Side-chain changes in a nanobody against a Natrinema dehydrogenase

Target, a dehydrogenase from Natrinema (possibly one domain of it): MTIIARFEVIPVHDGSLSEDIAQAIDALDEFDISYKMTATDTVIEANDVDEVFEAIQAAHNAVEADRIITSVEVDDQGSDQHAEDRVKSVASVLGRDPEKNM

Starting nanobody, numbered sequentially along the chain: QVQLVESGGGLVQAGGSLRLSCGASGTDQIPSLLGWYRQASGKQRELVASIKLSGRTRYADSVKGRFTISRDNAKNTVYLQMNSLKPEDTAVYYCKARLLLDDWYSFYWGQGTQVTVSS

Structure prediction before any mutation:
Amino acid sequence: MTIIARFEVIPVHDGSLSEDIAQAIDALDEFDISYKMTATDTVIEANDVDEVFEAIQAAHNAVEADRIITSVEVDDQGSDQHAEDRVKSVASVLGRDPEKNM
Amino acid sequence: QVQLVESGGGLVQAGGSLRLSCGASGTDQIPSLLGWYRQASGKQRELVASIKLSGRTRYADSVKGRFTISRDNAKNTVYLQMNSLKPEDTAVYYCKARLLLDDWYSFYWGQGTQVTVSS
Repeated sequence: MTIIARFEVIPVHDGSLSEDIAQAIDALDEFDISYKMTATDTVIEANDVDEVFEAIQAAHNAVEADRIITSVEVDDQGSDQHAEDRVKSVASVLGRDPEKNM
Repeated sequence: QVQLVESGGGLVQAGGSLRLSCGASGTDQIPSLLGWYRQASGKQRELVASIKLSGRTRYADSVKGRFTISRDNAKNTVYLQMNSLKPEDTAVYYCKARLLLDDWYSFYWGQGTQVTVSS
């Protein structure tokens, strides 16, 4: 099961952002994730969605600013398998064949 | 191919000491994070200690004052000095390194070394 996420931590101030971004990225190192920095955001690959959110929280908290805007997008593939299982479970209760629409 | 190899595990009496070593091969880079984790039978793997390239360390509360992590970047090796060992320290100890490969910062794990502390 693979979670793909992307996030961006944006400190709102007039100074240089490079030090703030470095502190945010440094906070990720201890979590059980893989990450890649892009020009605009950071991409995370992980096996545990809780680890993803904890890592992003640590990155947000590592930045010292009066106002911080953090955006997050999480794609959790486990939900896709769960959604398919839900359809099969409902069809069993209703006595209907969900594969009729496949 | 990156490979982490632990050594220094074994059987030791309570109150004794062990020194674990972990060497990294298959890469010239110096890891941004090196660490030791442990997993006791029937429990989840937990952090024991970690050390950043800056030299900053973290320790689990249960080992503070007894264990010391250090790194030798010239040898690409991390050490865990374990003093005043307790039966509760019995576990498989895993070495962990964070390395940059193909633009990704990912963890690499050793195979583990058993530490057994007898009463």

All structures and outcomes here come from computation, and none has been measured in an experiment.

What do L33I in CDR1 and R58S in CDR2 do to the starting nanobody? Its Leu33 rests against Asp29 and Glu30 on a target helix, and its Arg58 forms a salt bridge with that same glutamate.

Prediction: The mutant ranks far lower, and the starting design remains the incumbent. No reliable binding position emerges. Altered packing, the lost charge or both may be responsible.

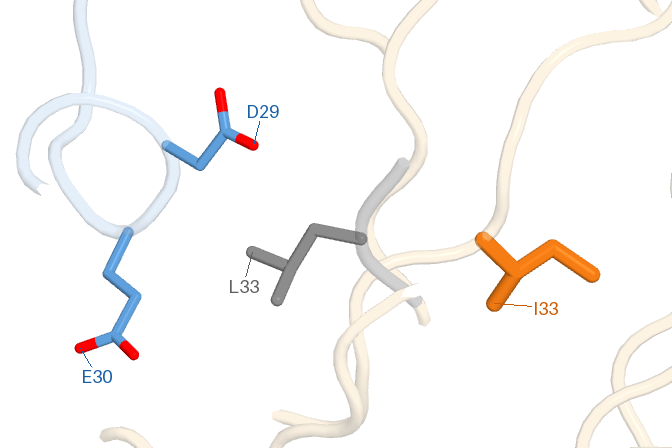
L33I beside target Asp29 and Glu30, with the old side chain gray, the new one orange and target residues blue. Only one of the repeated predictions is pictured each time, with dashes for its possible hydrogen bonds; a bond that most other predictions lack is treated as absent in the text.

How does CDR3 take W104H, Y105V and S106N? Binder Trp104 lies across target strand residues Ser34, Tyr35, Lys36, Val43 and Glu45. Binder Tyr105 touches target Tyr35 and shares a backbone hydrogen bond with it, while Ser106 hydrogen-bonds to target Ser34.

Prediction: These changes are expected to hurt badly, and the complex becomes uncertain. Histidine probably cannot cover the surface that tryptophan spans, though the other changes may contribute.

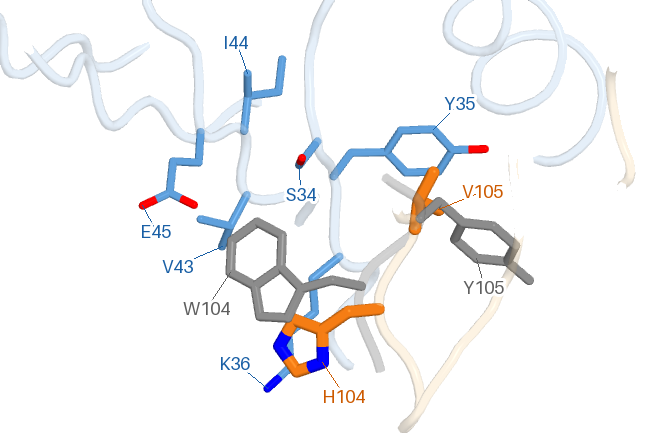
W104H and Y105V with target Ser34 to Lys36 and Val43 to Glu45.

What if L33F accompanies Y105V? The leucine contacts the target helix at Asp29 and Glu30, and the tyrosine lies along target Tyr35.

Prediction: This pair ranks lower and is dropped. Binder Val105 keeps both the backbone bond and the packing with target Tyr35, but Phe33 only grazes target Asp29. That suggests a poorer fit at the helix, although neither change is tested alone.

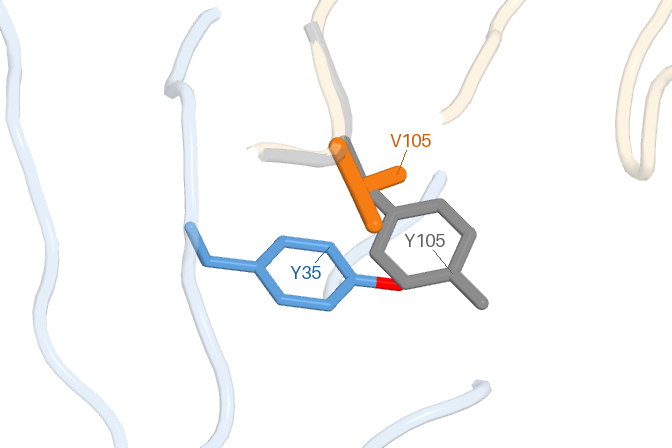
Y105V next to target Tyr35.

Where does a mutant with K52R and Y105I rank? Lys52 in CDR2 makes a salt bridge with Asp26 of the target helix, and binder Tyr105 pairs with target Tyr35.

Prediction: It ranks far lower than the incumbent and cannot be placed on the target with confidence. Arginine preserves the charge and isoleucine can still make backbone bonds, so the contacts offer no clear explanation.

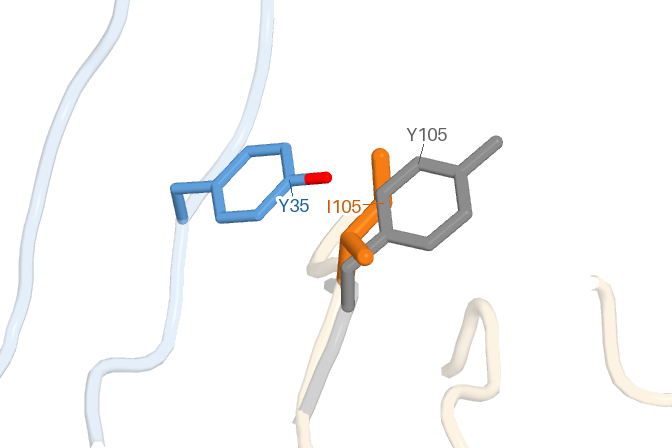
Y105I next to target Tyr35.

What happens when Y105I comes with R98Y instead? Arg98 in CDR3 hydrogen-bonds to the target backbone at Asp29, Phe31 and Ile33, leans on Asp29 and Tyr35, and pairs its charge with Asp29. Binder Tyr105 also meets target Tyr35.

Prediction: The combination is expected to hurt greatly, leaving no trustworthy model of the complex. A rigid aromatic ring may fit poorly where the flexible arginine reaches several backbone groups, but its share of the loss is unknown.

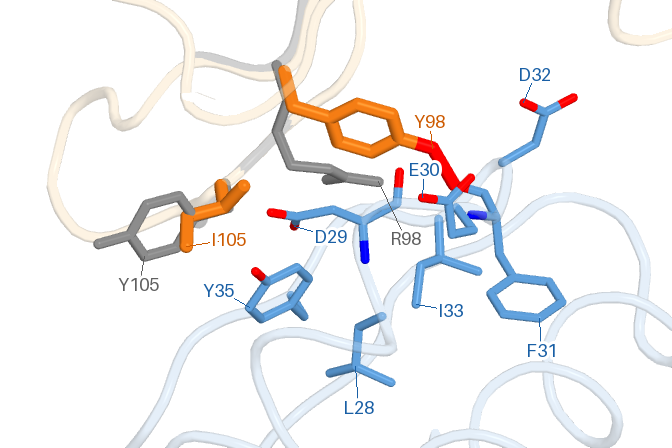
R98Y and Y105I with target Leu28 to Ile33 and Tyr35.

How do R58K, D103F, S106V and F107H fare together? Binder Arg58 pairs with target Glu30. In CDR3, Asp103 touches target Lys36, Ser106 bonds to target Ser34, and Phe107 sits against Asp32 in a target loop.

Prediction: They rank far lower, with no dependable binding arrangement. Phenylalanine removes a negative charge near a lysine, and valine cannot make serine's side-chain hydrogen bond. Either could matter, but the four effects cannot be separated.

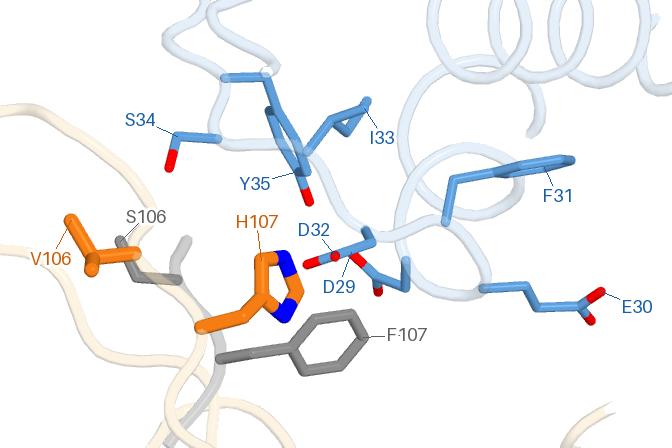
F107H and S106V along target Asp29 to Tyr35.

What follows from S50N, W104S and Y105V? Ser50 in CDR2 only brushes target Glu30, whereas binder Trp104 spreads over the target strands and Tyr105 runs beside target Tyr35.

Prediction: This set is expected to hurt severely, so the starting design stays. The nanobody finds no convincing placement. Trading the broad indole ring for a small serine is a plausible cause, though it is not isolated.

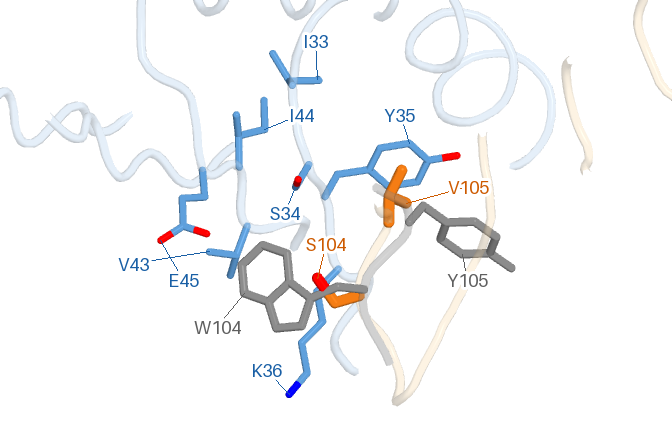
W104S and Y105V with target Ile33 to Lys36 and Val43 to Glu45.

What is the effect of L33Y with R58K? Both binder positions face the target helix, the leucine touching Asp29 and Glu30 and the arginine forming a salt bridge with Glu30.

Prediction: The mutant ranks higher and becomes the incumbent. Its Tyr33 retains both helix contacts, and Lys58 keeps the salt bridge while also lying against target Glu30. Binder Lys52 gains a hydrogen bond to the backbone of target Asp26. A ring with a polar tip may suit this acidic surface, and lysine may settle more closely than arginine, but the credit belongs to the pair.

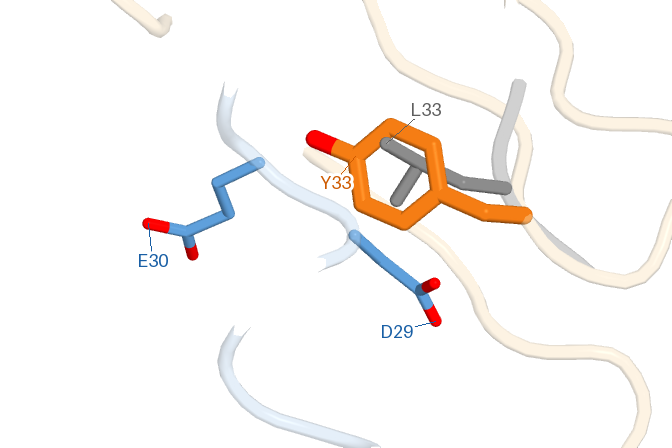
L33Y beside target Asp29 and Glu30.

With Tyr33 and Lys58 now in the binder, what do D103S and Y105P do? The aspartate contacts target Lys36, and the tyrosine bonds backbone to backbone with target Tyr35.

Prediction: They are expected to hurt a great deal, and the binding position becomes unclear. Proline has no backbone amide hydrogen and restricts the chain's shape, so it may disrupt pairing with the target strand. The serine could add to the loss.

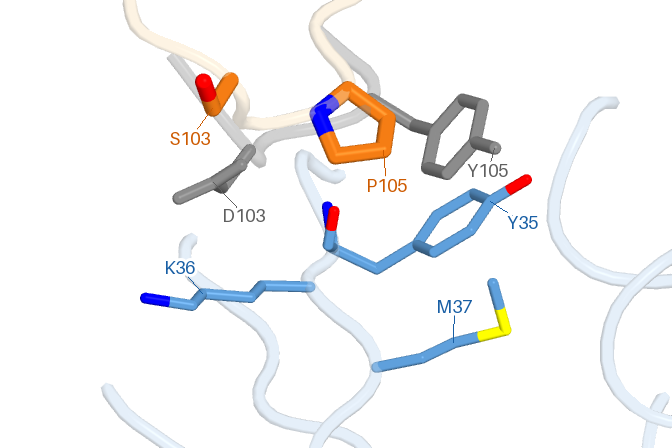
Y105P and D103S near target Tyr35, Lys36 and Met37.

How does a mutant carrying Y33W, R56G, D103N and F107Y compare? Binder Tyr33 touches target Asp29 and Glu30, and Arg56 in CDR2 forms a salt bridge with target Asp26. Binder Asp103 meets target Lys36, while Phe107 covers target Asp32 and Ile33.

Prediction: It ranks lower and is set aside. Binder Trp33 and Asn103 keep their predecessors' contacts, and Tyr107 adds a hydrogen bond to target Asp32 but leaves Ile33. The glycine makes no lasting contact. The lost salt bridge and loop packing may outweigh the new bond.

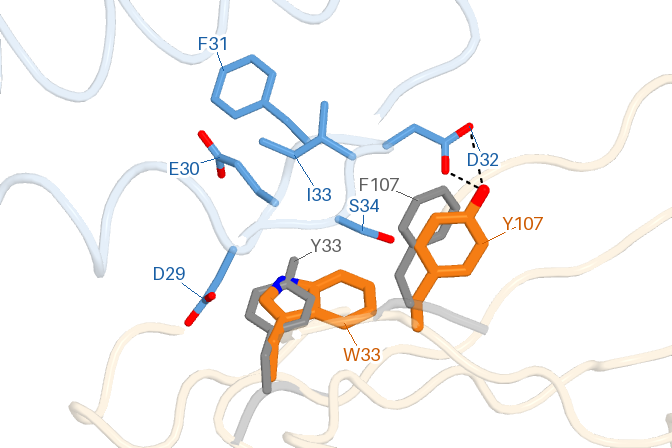
F107Y and Y33W with target Asp29 to Ser34.

What comes of R98M, W104Y and F107N? Binder Arg98 holds target Asp29 and the nearby backbone, Trp104 spans the target strands, and Phe107 rests on target Asp32 and Ile33.

Prediction: The result ranks far lower, and no complex is modelled reliably. Methionine cannot reproduce arginine's polar bonds, and the other two side chains shrink, so several parts of the interface may suffer at once.

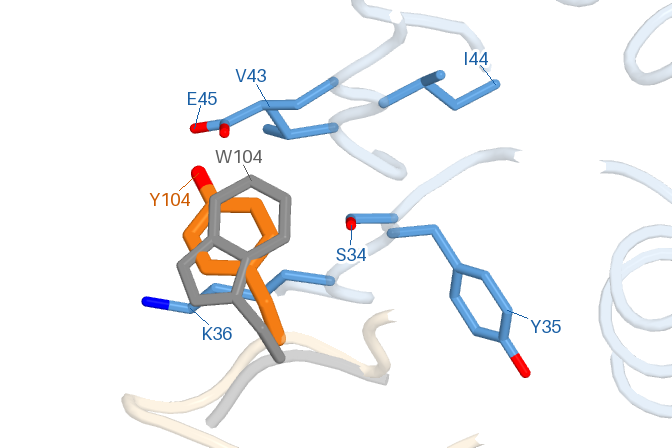
W104Y facing target Ser34 to Lys36 and Val43 to Glu45.

How does the incumbent respond to D103E, Y105I and F107P? In that order, the old CDR3 residues contact target Lys36, target Tyr35, and the target loop at Asp32 and Ile33.

Prediction: The changes are expected to help, and all three are carried forward. Binder Glu103 only skims target Tyr35 and Lys36, Ile105 preserves the backbone bond and packing with target Tyr35, and Pro107 sits on target Ile33. Binder Trp104 now also reaches target Ile44. Proline may steady CDR3 in a useful shape, though its effect is not isolated. Since Y105I also appears in two mutants that rank far lower, those results evidently do not rule out isoleucine here.

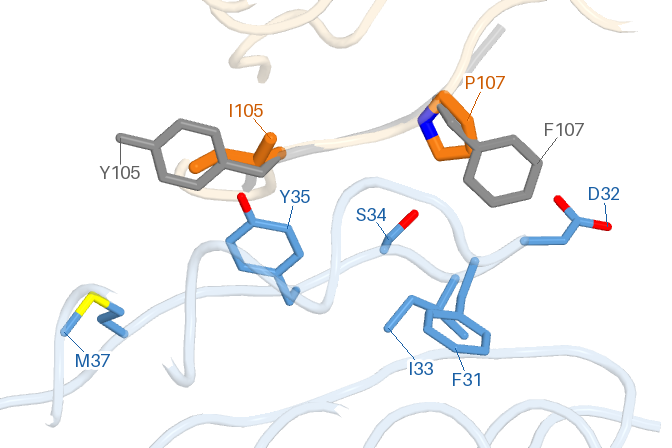
Y105I and F107P with target Phe31 to Tyr35 and Met37.

What about R56T, K58N, R98S and S106F? Binder Arg56 and Lys58 form salt bridges with target Asp26 and Glu30, respectively. Binder Arg98 pairs with target Asp29, touches Tyr35 and bonds to the backbone of Leu28, Asp29, Phe31 and Ile33. Binder Ser106 bonds to target Ser34.

Prediction: The mutant ranks about level with the incumbent, which stays. Binder Thr56 and Asn58 have no stable contacts, Ser98 hydrogen-bonds to target Asp29, and Phe106 lies against target Ser34. Binder Lys52 loses its bond to the target's Asp26 backbone and a salt bridge with Asp29, and Trp104 leaves target Ile44. Gains elsewhere may compensate: binder Glu103 meets target Lys36, Pro107 reaches target Ser34, and framework Trp109 hydrogen-bonds to target Asp32.

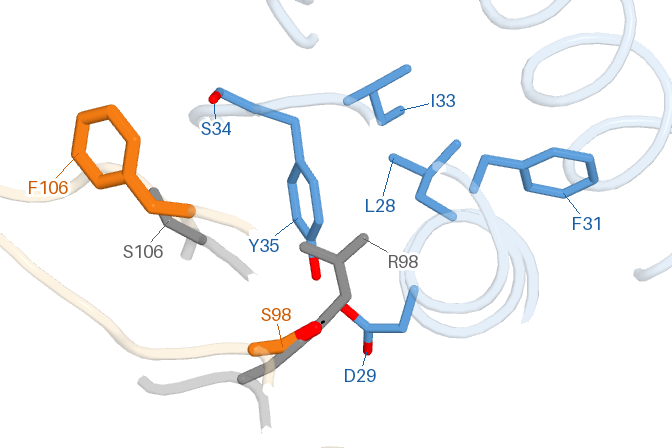
R98S and S106F among target Leu28, Asp29, Phe31, Ile33, Ser34 and Tyr35.

What if R98S is combined with D28S, L100R and S106N? Binder Arg98 has its network around target Asp29, and Ser106 its bond to target Ser34. Neither Asp28 in CDR1 nor Leu100 in CDR3 touches the target consistently.

Prediction: This mutant ranks higher and takes over as the incumbent. Its Ser98 hydrogen-bonds to target Asp29 and its Asn106 to target Ser34, while Ser28 and Arg100 make no lasting contact. Binder Glu103, Pro107 and Trp109 make the same gains as in the previous mutant, although Lys58 loses its packing against target Glu30 and Trp104 leaves target Ile44. Both mutants share R98S, so a small residue there may let neighbouring parts settle closer. D28S and L100R also make the binder more positive, which could suit this acidic site.

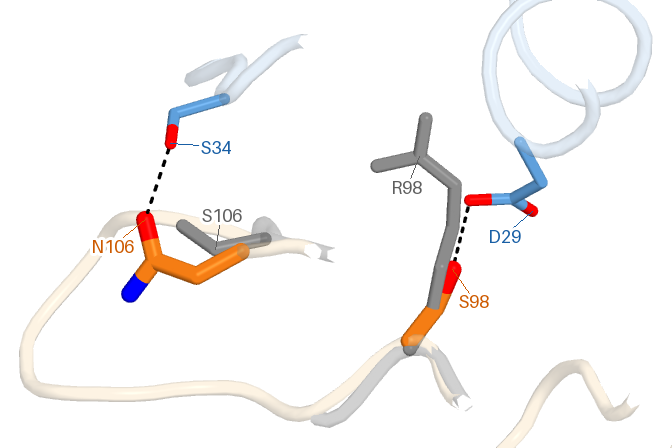
R98S and S106N with target Asp29 and Ser34.

Do Q29S and L34W make a difference? The binder's Gln29 and Leu34 both lie in CDR1, without persistent contact with the target.

Prediction: They are expected to hurt and are not kept. Neither new residue engages the target steadily, so the contacts do not explain the loss. An effect on the nanobody's own shape is possible.

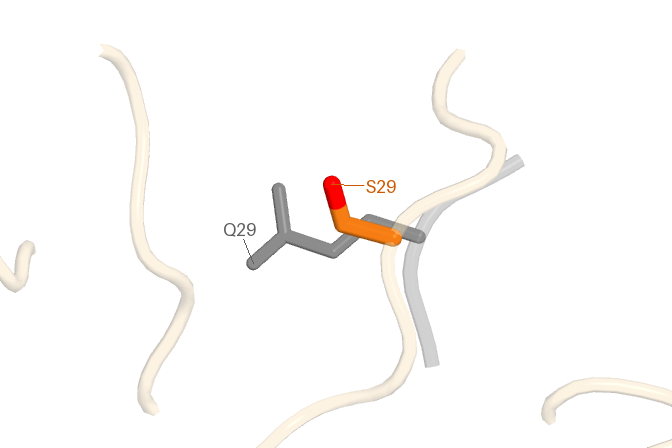
Q29S in the binder, with no target residue near enough to draw.

How do K52L and S54D in CDR2 affect the ranking? Binder Lys52 engages target Asp26 through a salt bridge, packing and a hydrogen bond to its backbone. Binder Ser54 has no regular partner on the target.

Prediction: The ranking is essentially unchanged, and the incumbent stays. Binder Leu52 hardly reaches target Asp26, and Asp54 makes no stable contact. The lysine's bonds may contribute little overall, as is common where water competes for charged groups.

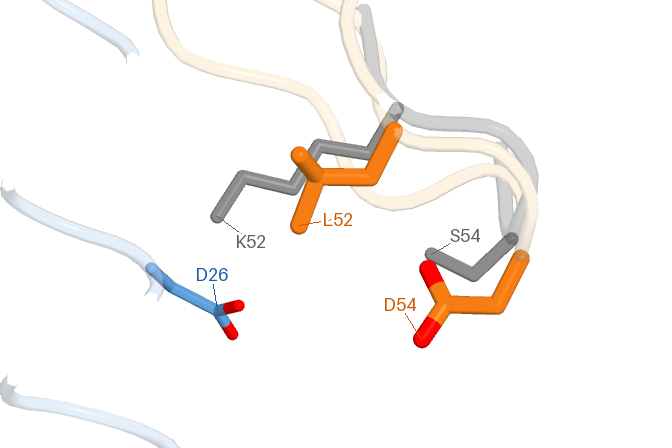
K52L and S54D near target Asp26.

What results from K96N with W104Y? Lys96 in CDR3 hydrogen-bonds to the target backbone at Asp29 and Phe31, and binder Trp104 covers target Ser34, Tyr35, Lys36, Val43 and Glu45.

Prediction: The pair ranks far lower, without a credible binding position. Asparagine may be too short to reach the backbone, and tyrosine too small to replace the indole. Either could account for the drop.

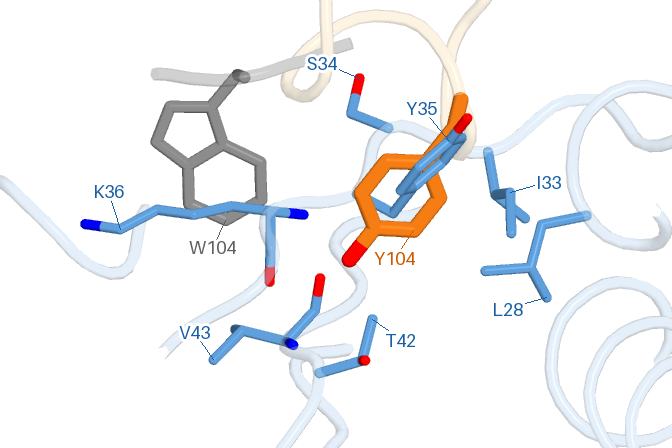
W104Y with target residues including Ser34, Tyr35, Lys36 and Val43.

Where do Y33L, R56Y, W104F and I105F leave the design? Binder Tyr33 touches target Asp29 and Glu30, and Arg56 pairs with target Asp26. Binder Trp104 lies over the target strands, with Ile105 alongside target Tyr35.

Prediction: These changes are expected to hurt heavily, and the modelled complex is unreliable. Leucine at binder position 33 is tolerated in the starting design, whereas every mutant lacking Trp104 ranks far lower. W104F is therefore the leading suspect, though not a proven cause.

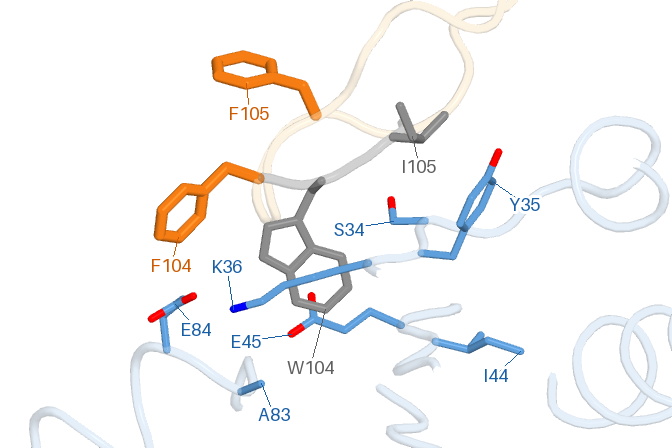
W104F and I105F with target residues including Ser34, Tyr35, Lys36, Ile44 and Glu45.

The best design overall carries D28S, L33Y, R58K, R98S, L100R, D103E, Y105I, S106N and F107P. It ranks far higher than the start, and its interface is predicted with confidence.

Its sequence is: QVQLVESGGGLVQAGGSLRLSCGASGTSQIPSYLGWYRQASGKQRELVASIKLSGRTKYADSVKGRFTISRDNAKNTVYLQMNSLKPEDTAVYYCKASLRLDEWINPYWGQGTQVTVSS

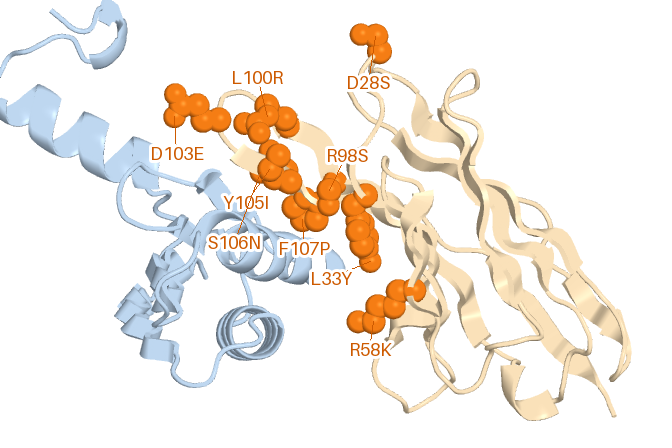
The whole final complex, with the target pale blue, the binder pale orange and side chains that differ from the start as orange spheres.

On the target's strands, the predictions favor a broad tryptophan at binder position 104, followed by a residue at 105 that pairs its backbone with target Tyr35, as tyrosine and isoleucine both do. Around these, the best design sets Glu103 in a salt bridge with target Lys36, polar Asn106 against target Ser34, and compact Pro107 on target Asp32 to Ser34.

At the acidic helix and adjoining loop, they favor binder Tyr33 over target Asp29 and Glu30, a small hydrogen-bonding serine at 98, and Lys96 reaching the target backbone. Binder Lys52, Arg56 and Lys58 supply complementary charge, though each is replaced in a mutant that ranks about level. The framework contributes too, with Tyr37 and Leu47 at target Glu30 and Trp109 at target Asp32.

The predictions argue against replacing binder Trp104, even with another aromatic residue, and more tentatively against proline at 105 or tyrosine or methionine at 98. Every mutant combines changes, so these preferences are best supported in the combinations in which they appear.